Designing a minibinder against an Oceanospirillales sortase-related acyltransferase

The target is an Oceanospirillales protein annotated as a sortase and related acyltransferase, and the sequence used may be one domain of it. The site is a largely helical surface, flanked by strands and loops, where hydrophobic side chains lie among charged ones.

Target sequence: MEEYLNLDMLTLSDISIKAGKPIDRDVYLDSLRQAKSANCLFDVRKDGELHAYASLKDLGQGKWFVLMFVTHPDKRNRYTFGVLFGQLIEHLEKVGATTLISNVFKSNELSIRFHRKLGFEVTREAPQGYEFTLTVDSSKVRPLSRVLRSIRPDCR

Starting binder, 66 residues: DEFNFFSFNNFREIDVDDFEDDDKKGAILLLLFILLLQALFSNPELFKKVKKEFKAFMEELEEEDQ

Modelled complex:
């Protein structure tokens, strides 16, 4: 568990301090233990070294919460990011997720932009951050599918 | 309320804003992310097809980023 917490400290410490919520090691370790025991801790490794990890929490009734999604600053690339994202998507499919929720510090500008590009919308606001909820809009799926087929003609 | 943090702020080779520039592979990956998320809750048949394309694309990225 310490390896995952070390990655949290490396990537989120400054953002957390700016939000007035410095990382509490015992709270973060307990959350990691709970996610692991629930089979909701996912990682990407190369030669045993932790490159990235993510964790999820079941909120019940098909609602799932993204606890963490972090990548090592020296190991981040499209491949590592995509592998981790793929593991999350497969889990959410397997468990029949119908809602995805994430909390993002206001100080985390890259994550805010990424959530908006993925189709999340702000559903709650606190002084330190936003709650993002994934909004499904089936009217967007058909145009995007056409764009994908234009770029990759063998995609259906 | 529980705090969790979804961080991409240390991604130097993939900035979300850079997905839409001249890097065609970044744009394809972002499109695949969006389609997977949108289809996940609403269209199981489309989801399976896009997931298959996503896996094929990830194999292309693995060969390139070795």

Every structure and outcome described here comes from computational prediction, not from measurement. Each design makes substitutions in the current lead, the best binder so far.

1. Q: What happens when the starting binder takes two loop substitutions, F11G and F41P? A: Predicted affinity is higher, and this design becomes the current lead. Binder position 11 gives up packing on target F81 and forms a backbone-to-backbone hydrogen bond with target F69, perhaps helped by glycine's flexibility. The compact proline keeps target T98 and V136 from the broader patch that phenylalanine covers. Both substitutions carry forward, although neither can be credited alone.

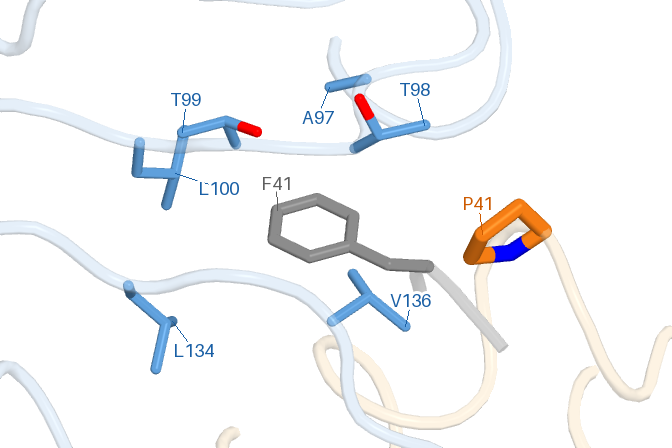
F41P near target T98, L100 and V136, with the old side chain gray, the new one orange and target residues blue. In every panel, a dashed line is a polar contact in that particular model; the text goes by what most predictions agree on, which may be fewer bonds.

2. Q: How do L46K and E62D, both in helix 4, fare? A: The design ranks far lower than the current lead. Lysine still touches target V141 and adds a hydrogen bond to the backbone of target R142, while aspartate stays against target Y79. These contacts do not explain the drop, but binder L31 and L32 both lose target L148, suggesting disturbed packing along helix 3.

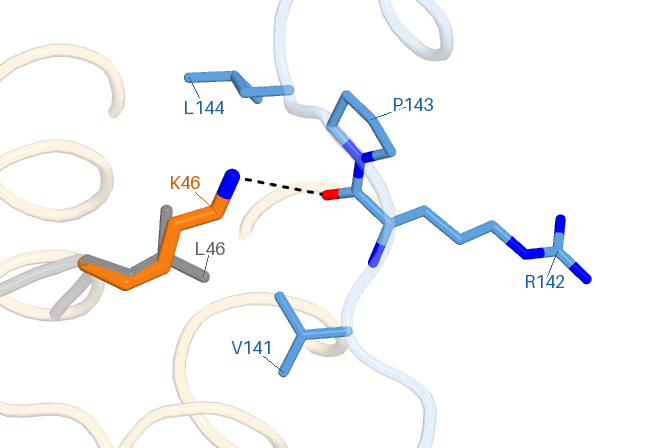
L46K beside target V141, R142, P143 and L144.

3. Q: What about L29R in helix 3 with E60Y in helix 4? A: The pair is predicted to be strongly deleterious, and no reliable binding pose emerges. In the current lead, L29 rests on target R78, F81, G82 and F85, and E60 forms a salt bridge with target R152. Arginine plausibly suits neither the aromatic rings nor the nearby positive charge, and tyrosine cannot replace the ion pair.

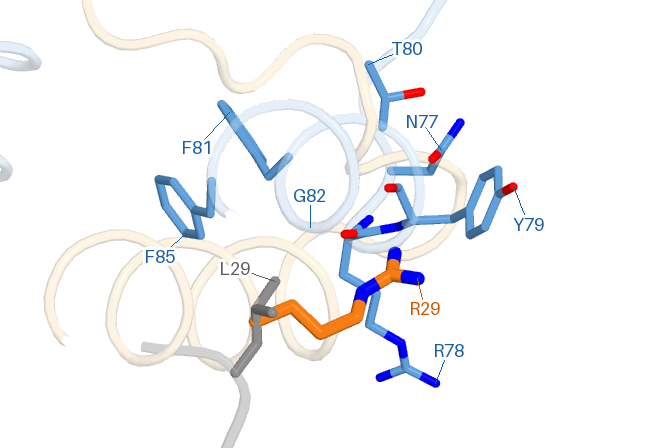
L29R, overlaid on the earlier pose, near target R78, F81, G82 and F85.

4. Q: Where do F19H in helix 2 and L36K in helix 3 leave the binder? A: Predicted affinity is far lower, and the binder's placement is uncertain. The original phenylalanine lies against target R78 and F81, and the leucine against target I89. Both substitutions bring polar groups to hydrophobic contacts, where shedding water is probably costly.

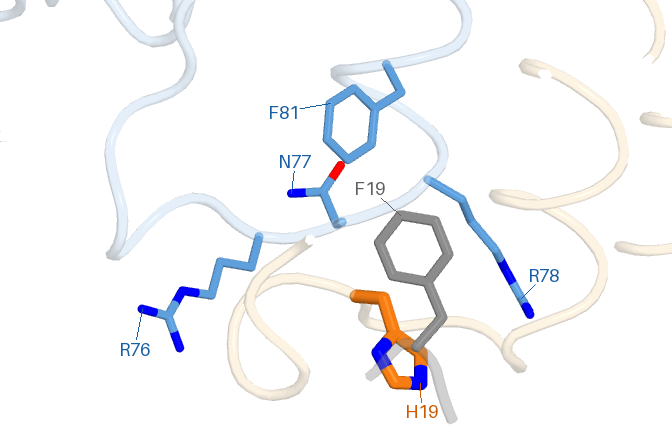
F19H, overlaid on the earlier pose, near target R76, N77, R78 and F81.

5. Q: What follows from D1S at the N-terminus and M58F in helix 4? A: This design ranks far lower, with no dependable pose. Binder D1 has no stable partner in the current lead, whereas M58 fits against target Y79, G82 and V83. A rigid ring may not fit where flexible methionine does, though the two substitutions are not tested separately.

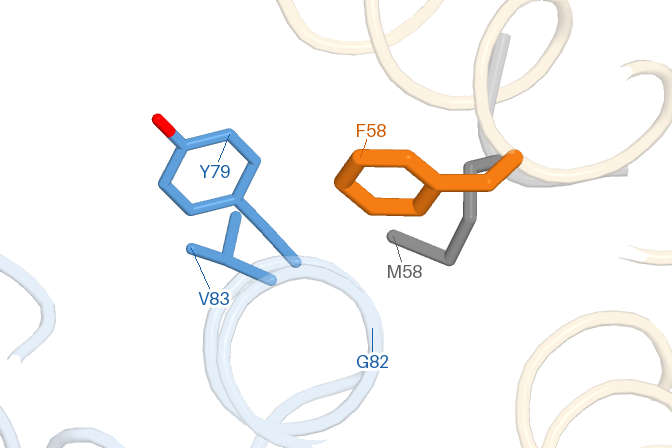
M58F beside target Y79, G82 and V83.

6. Q: How does the binder respond to E13H in a loop and E64L in helix 4? A: Its predicted affinity is lower. Histidine keeps the contact with target T11, adds target R76 and makes a backbone hydrogen bond to target T71. Leucine only grazes target R78, with which glutamate forms a salt bridge. Losing that charge pair may outweigh the new loop contacts.

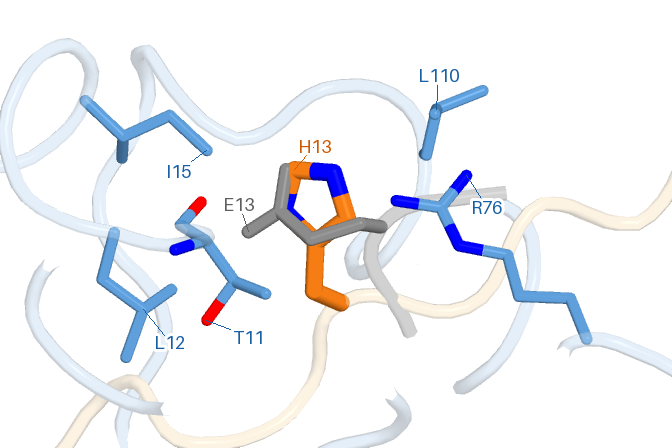
E13H near target T11, L12 and R76.

7. Q: What do the loop substitutions N10D and E13G do? A: Together they are predicted to be neutral, and the current lead stays. Binder position 10 goes from glancing contacts to packing on target L12 and V70, with a backbone hydrogen bond to target F69. Glycine gives up target T11, and binder V16 loses target F114 and K117, so gains and losses may cancel.

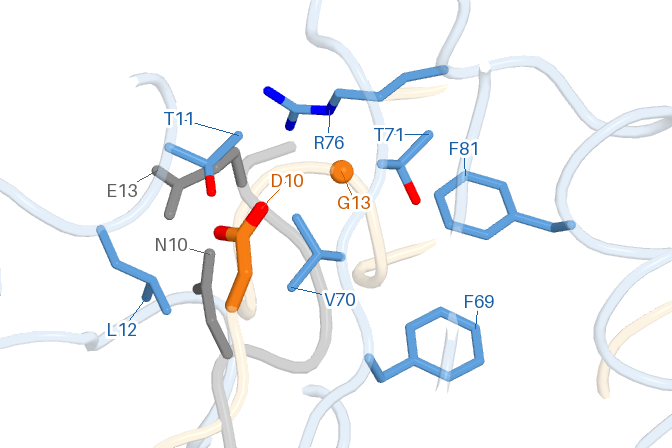
N10D and E13G near target T11, L12, F69 and V70.

8. Q: And if N10D is paired with G11F, restoring the starting phenylalanine? A: The ranking is about the same, so neither is kept. Aspartate merely brushes target R76. Binder position 11 trades its backbone hydrogen bond for packing among target F69, F81 and F114. Aromatic packing may compensate for that bond, and glycine does not appear essential here.

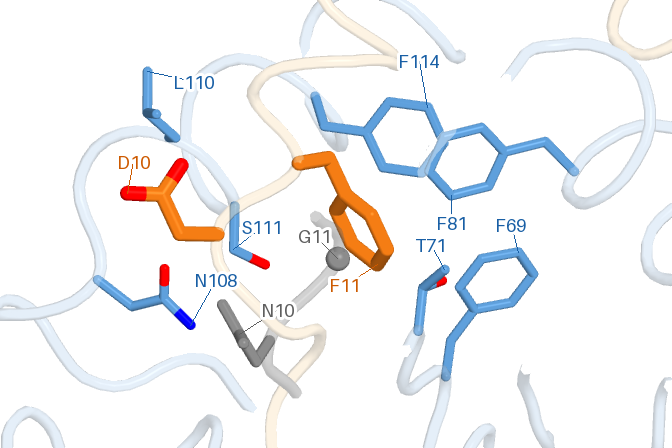
N10D and G11F near target F69, F81 and F114, with the old binder overlaid on the new pose.

9. Q: What is the effect of K25M and I34V in helix 3? A: They are predicted to be deleterious. Methionine makes less contact with target R78 than lysine does. Valine, one carbon smaller than isoleucine, keeps target L118 but no longer reaches target L144. Binder D21 also loses its salt bridge to target R78, and new packing by binder L31 and F33 apparently does not compensate.

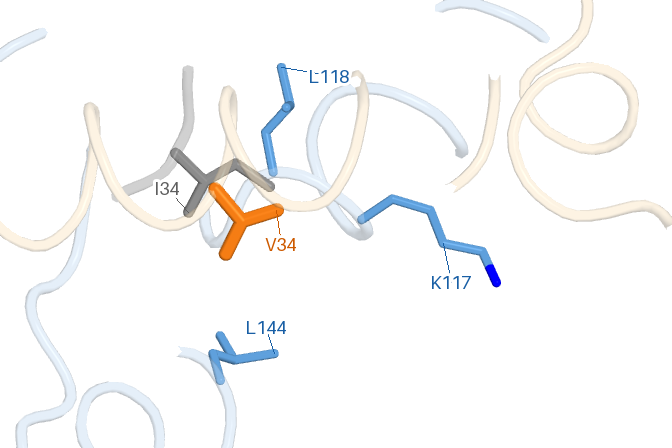
I34V beside target K117, L118 and L144.

10. Q: How do S42D, in the loop after helix 3, and K55R in helix 4 compare with the current lead? A: The design ranks lower. Arginine turns a faint contact with target E90 into a salt bridge, while aspartate only skims target S138. Elsewhere, salt bridges from binder D21 to target R78 and from binder E53 to target R149 disappear, possibly costing more than the new one provides.

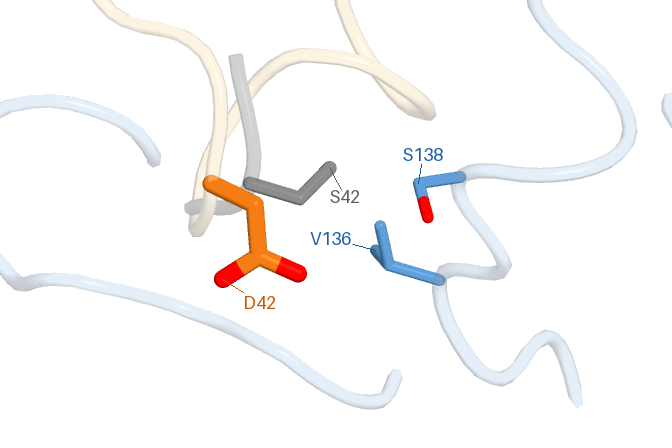
S42D near target V136 and S138.

11. Q: What comes of E13Y in a loop and V16M in helix 2? A: Predicted affinity is essentially unchanged, and the current lead stands. Tyrosine leaves target T11 for F81 and L110, while methionine exchanges target F114 and K117 for F81. The larger side chains seem to relocate packing without improving it.

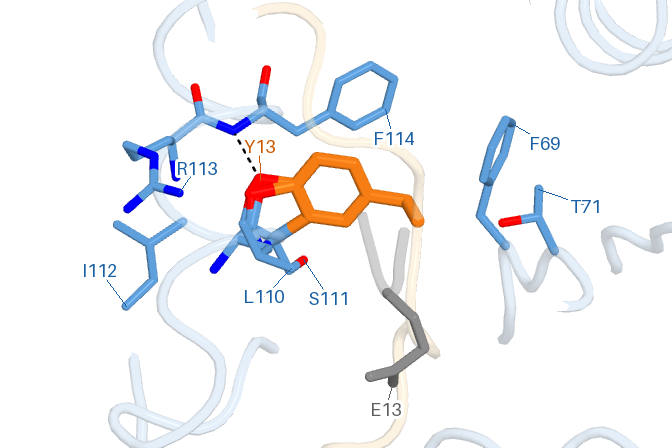
E13Y near target F69, L110 and F114.

12. Q: Do the loop substitutions G11S and I14V alter the ranking? A: They are predicted to be neutral and are not kept. Binder position 11 loses its backbone hydrogen bond to target F69, position 14 loses target R76 and F81, and neither finds a lasting replacement. This suggests that these loop contacts contribute little.

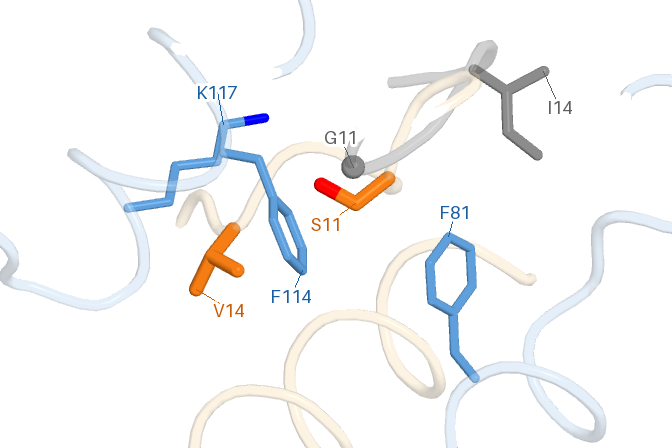
G11S and I14V with target F81, F114 and K117, the old binder overlaid on the new pose.

13. Q: What happens with F3L in helix 1 and P41V in the loop after helix 3? A: Predicted affinity is lower. Phenylalanine spreads across target R124, E125, A126 and E131, but leucine reaches only R124. Valine keeps proline's partners, target T98 and V136. Either the loss of a broad aromatic face or a less constrained loop could be responsible.

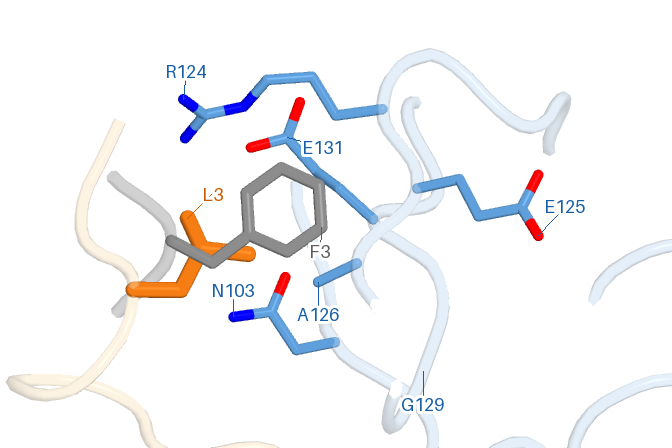
F3L near target R124, E125, A126 and E131.

14. Q: How do N4F in helix 1 and F33M in helix 3 fare? A: The pair is predicted to be beneficial, and this design becomes the current lead. Binder position 4 replaces a backbone hydrogen bond to target N103 with packing on target N103, A126, Y130 and E131, partly taking over from binder F3. Methionine keeps target F85 and L118 and exchanges target I89 for F81. Its flexibility may help its neighbours settle, since binder L36 and L37 both gain target F85. Both substitutions carry forward, their separate contributions unknown.

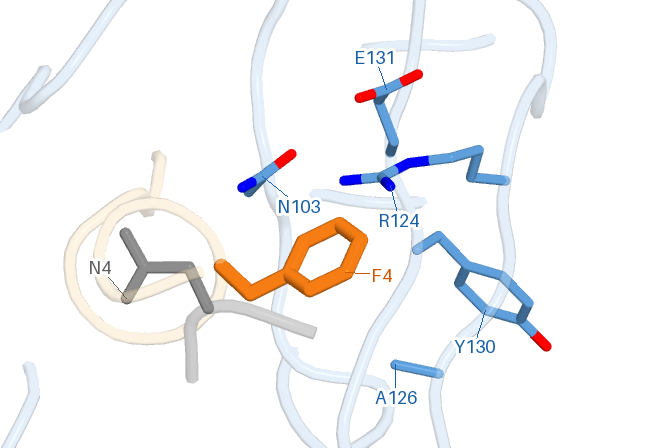
N4F near target N103, A126, Y130 and E131, with the old binder overlaid on the new pose.

15. Q: What about I28F in helix 3 with E60R in helix 4? A: This design ranks lower than the current lead. Phenylalanine keeps target R152 but shifts from target I151 to L148 and P153. Arginine gives up glutamate's salt bridge to target R152 and sits near target R156, so repulsion between like charges is a plausible contributor.

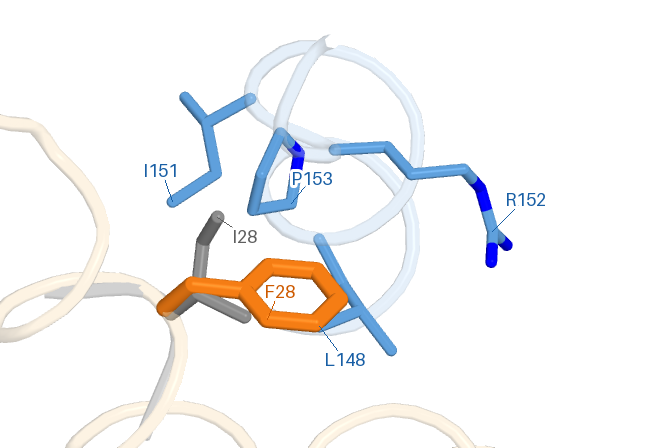
I28F beside target L148, I151, R152 and P153.

16. Q: What results from L37M in helix 3 and L46F in helix 4? A: The combination is predicted to be deleterious. Methionine retains target F85, L118 and L134 and adds F120, while phenylalanine stays on target V141. Binder M33 loses target L118, but the contacts offer no clear explanation.

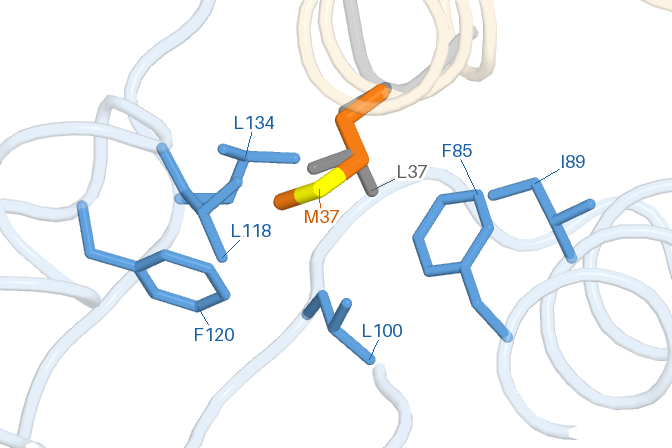
L37M among target F85, L118, F120 and L134.

17. Q: How does helix 4 respond to E53K and K55H? A: Predicted affinity is far lower. Binder E53 forms salt bridges with target R149 and R152, whereas lysine loses both and lies against target L148. Histidine makes a hydrogen bond to target E90 in place of the current lead's salt bridge. Binder L31 and L32 also lose target L148, so poorer charge pairing may unsettle the adjacent hydrophobic packing.

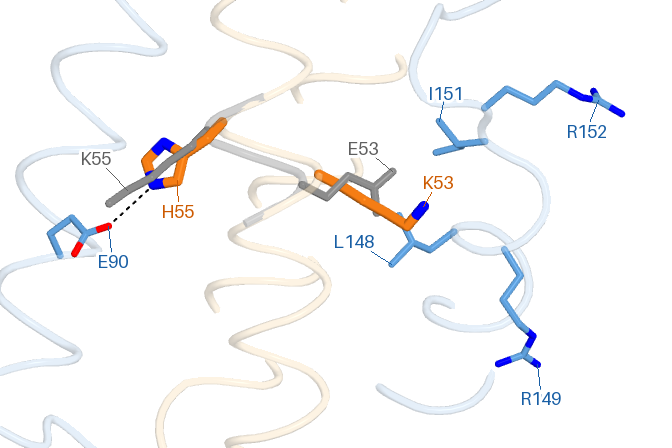
E53K and K55H near target E90, L148, R149 and R152.

18. Q: What do I14T in a loop and M58Y in helix 4 do? A: The design ranks far lower and cannot be placed reliably on the target. In the current lead, I14 touches target F114, and M58 lies against target Y79, G82 and V83. As with M58F, an aromatic ring may crowd this spot, although each of those designs carries a second substitution.

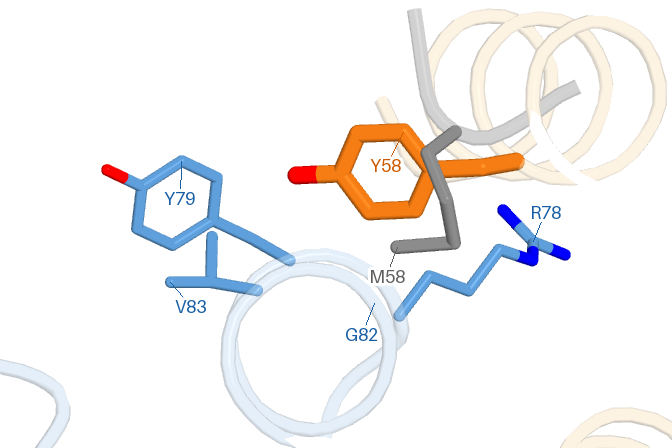
M58Y beside target R78, Y79, G82 and V83.

The best design overall is design 14, which carries N4F, F11G, F33M and F41P. It ranks higher than the starting binder, and its interface is predicted with confidence.

Final sequence: DEFFFFSFNNGREIDVDDFEDDDKKGAILLLLMILLLQALPSNPELFKKVKKEFKAFMEELEEEDQ

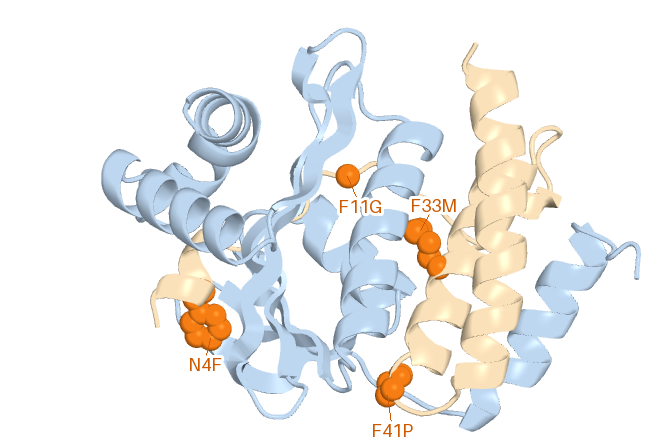
The final complex, with the target pale blue, the binder pale orange and side chains that differ from the start as orange spheres.

The predictions favor a hydrophobic helix 3. Binder L29, M33, I34, L36 and L37 cover the patch around target F81, G82, F85, I89 and L118, while binder L31 and L32 meet target L148. On helix 4, they favor flexible methionine at position 58 and complementary charges: binder E53, E60 and E64 facing target arginines, and binder K51 and K55 facing target glutamates.

The best design also has phenylalanines at binder positions 3 and 4 and proline at 41, while loop positions 10, 11 and 13 accept several side chains. Because substitutions come in pairs, individual preferences remain inferences. The predictions argue against positive charge at binder positions 29, 36, 46, 53 and 60, aromatic rings at 58, and removing the acidic partners of the target's arginines.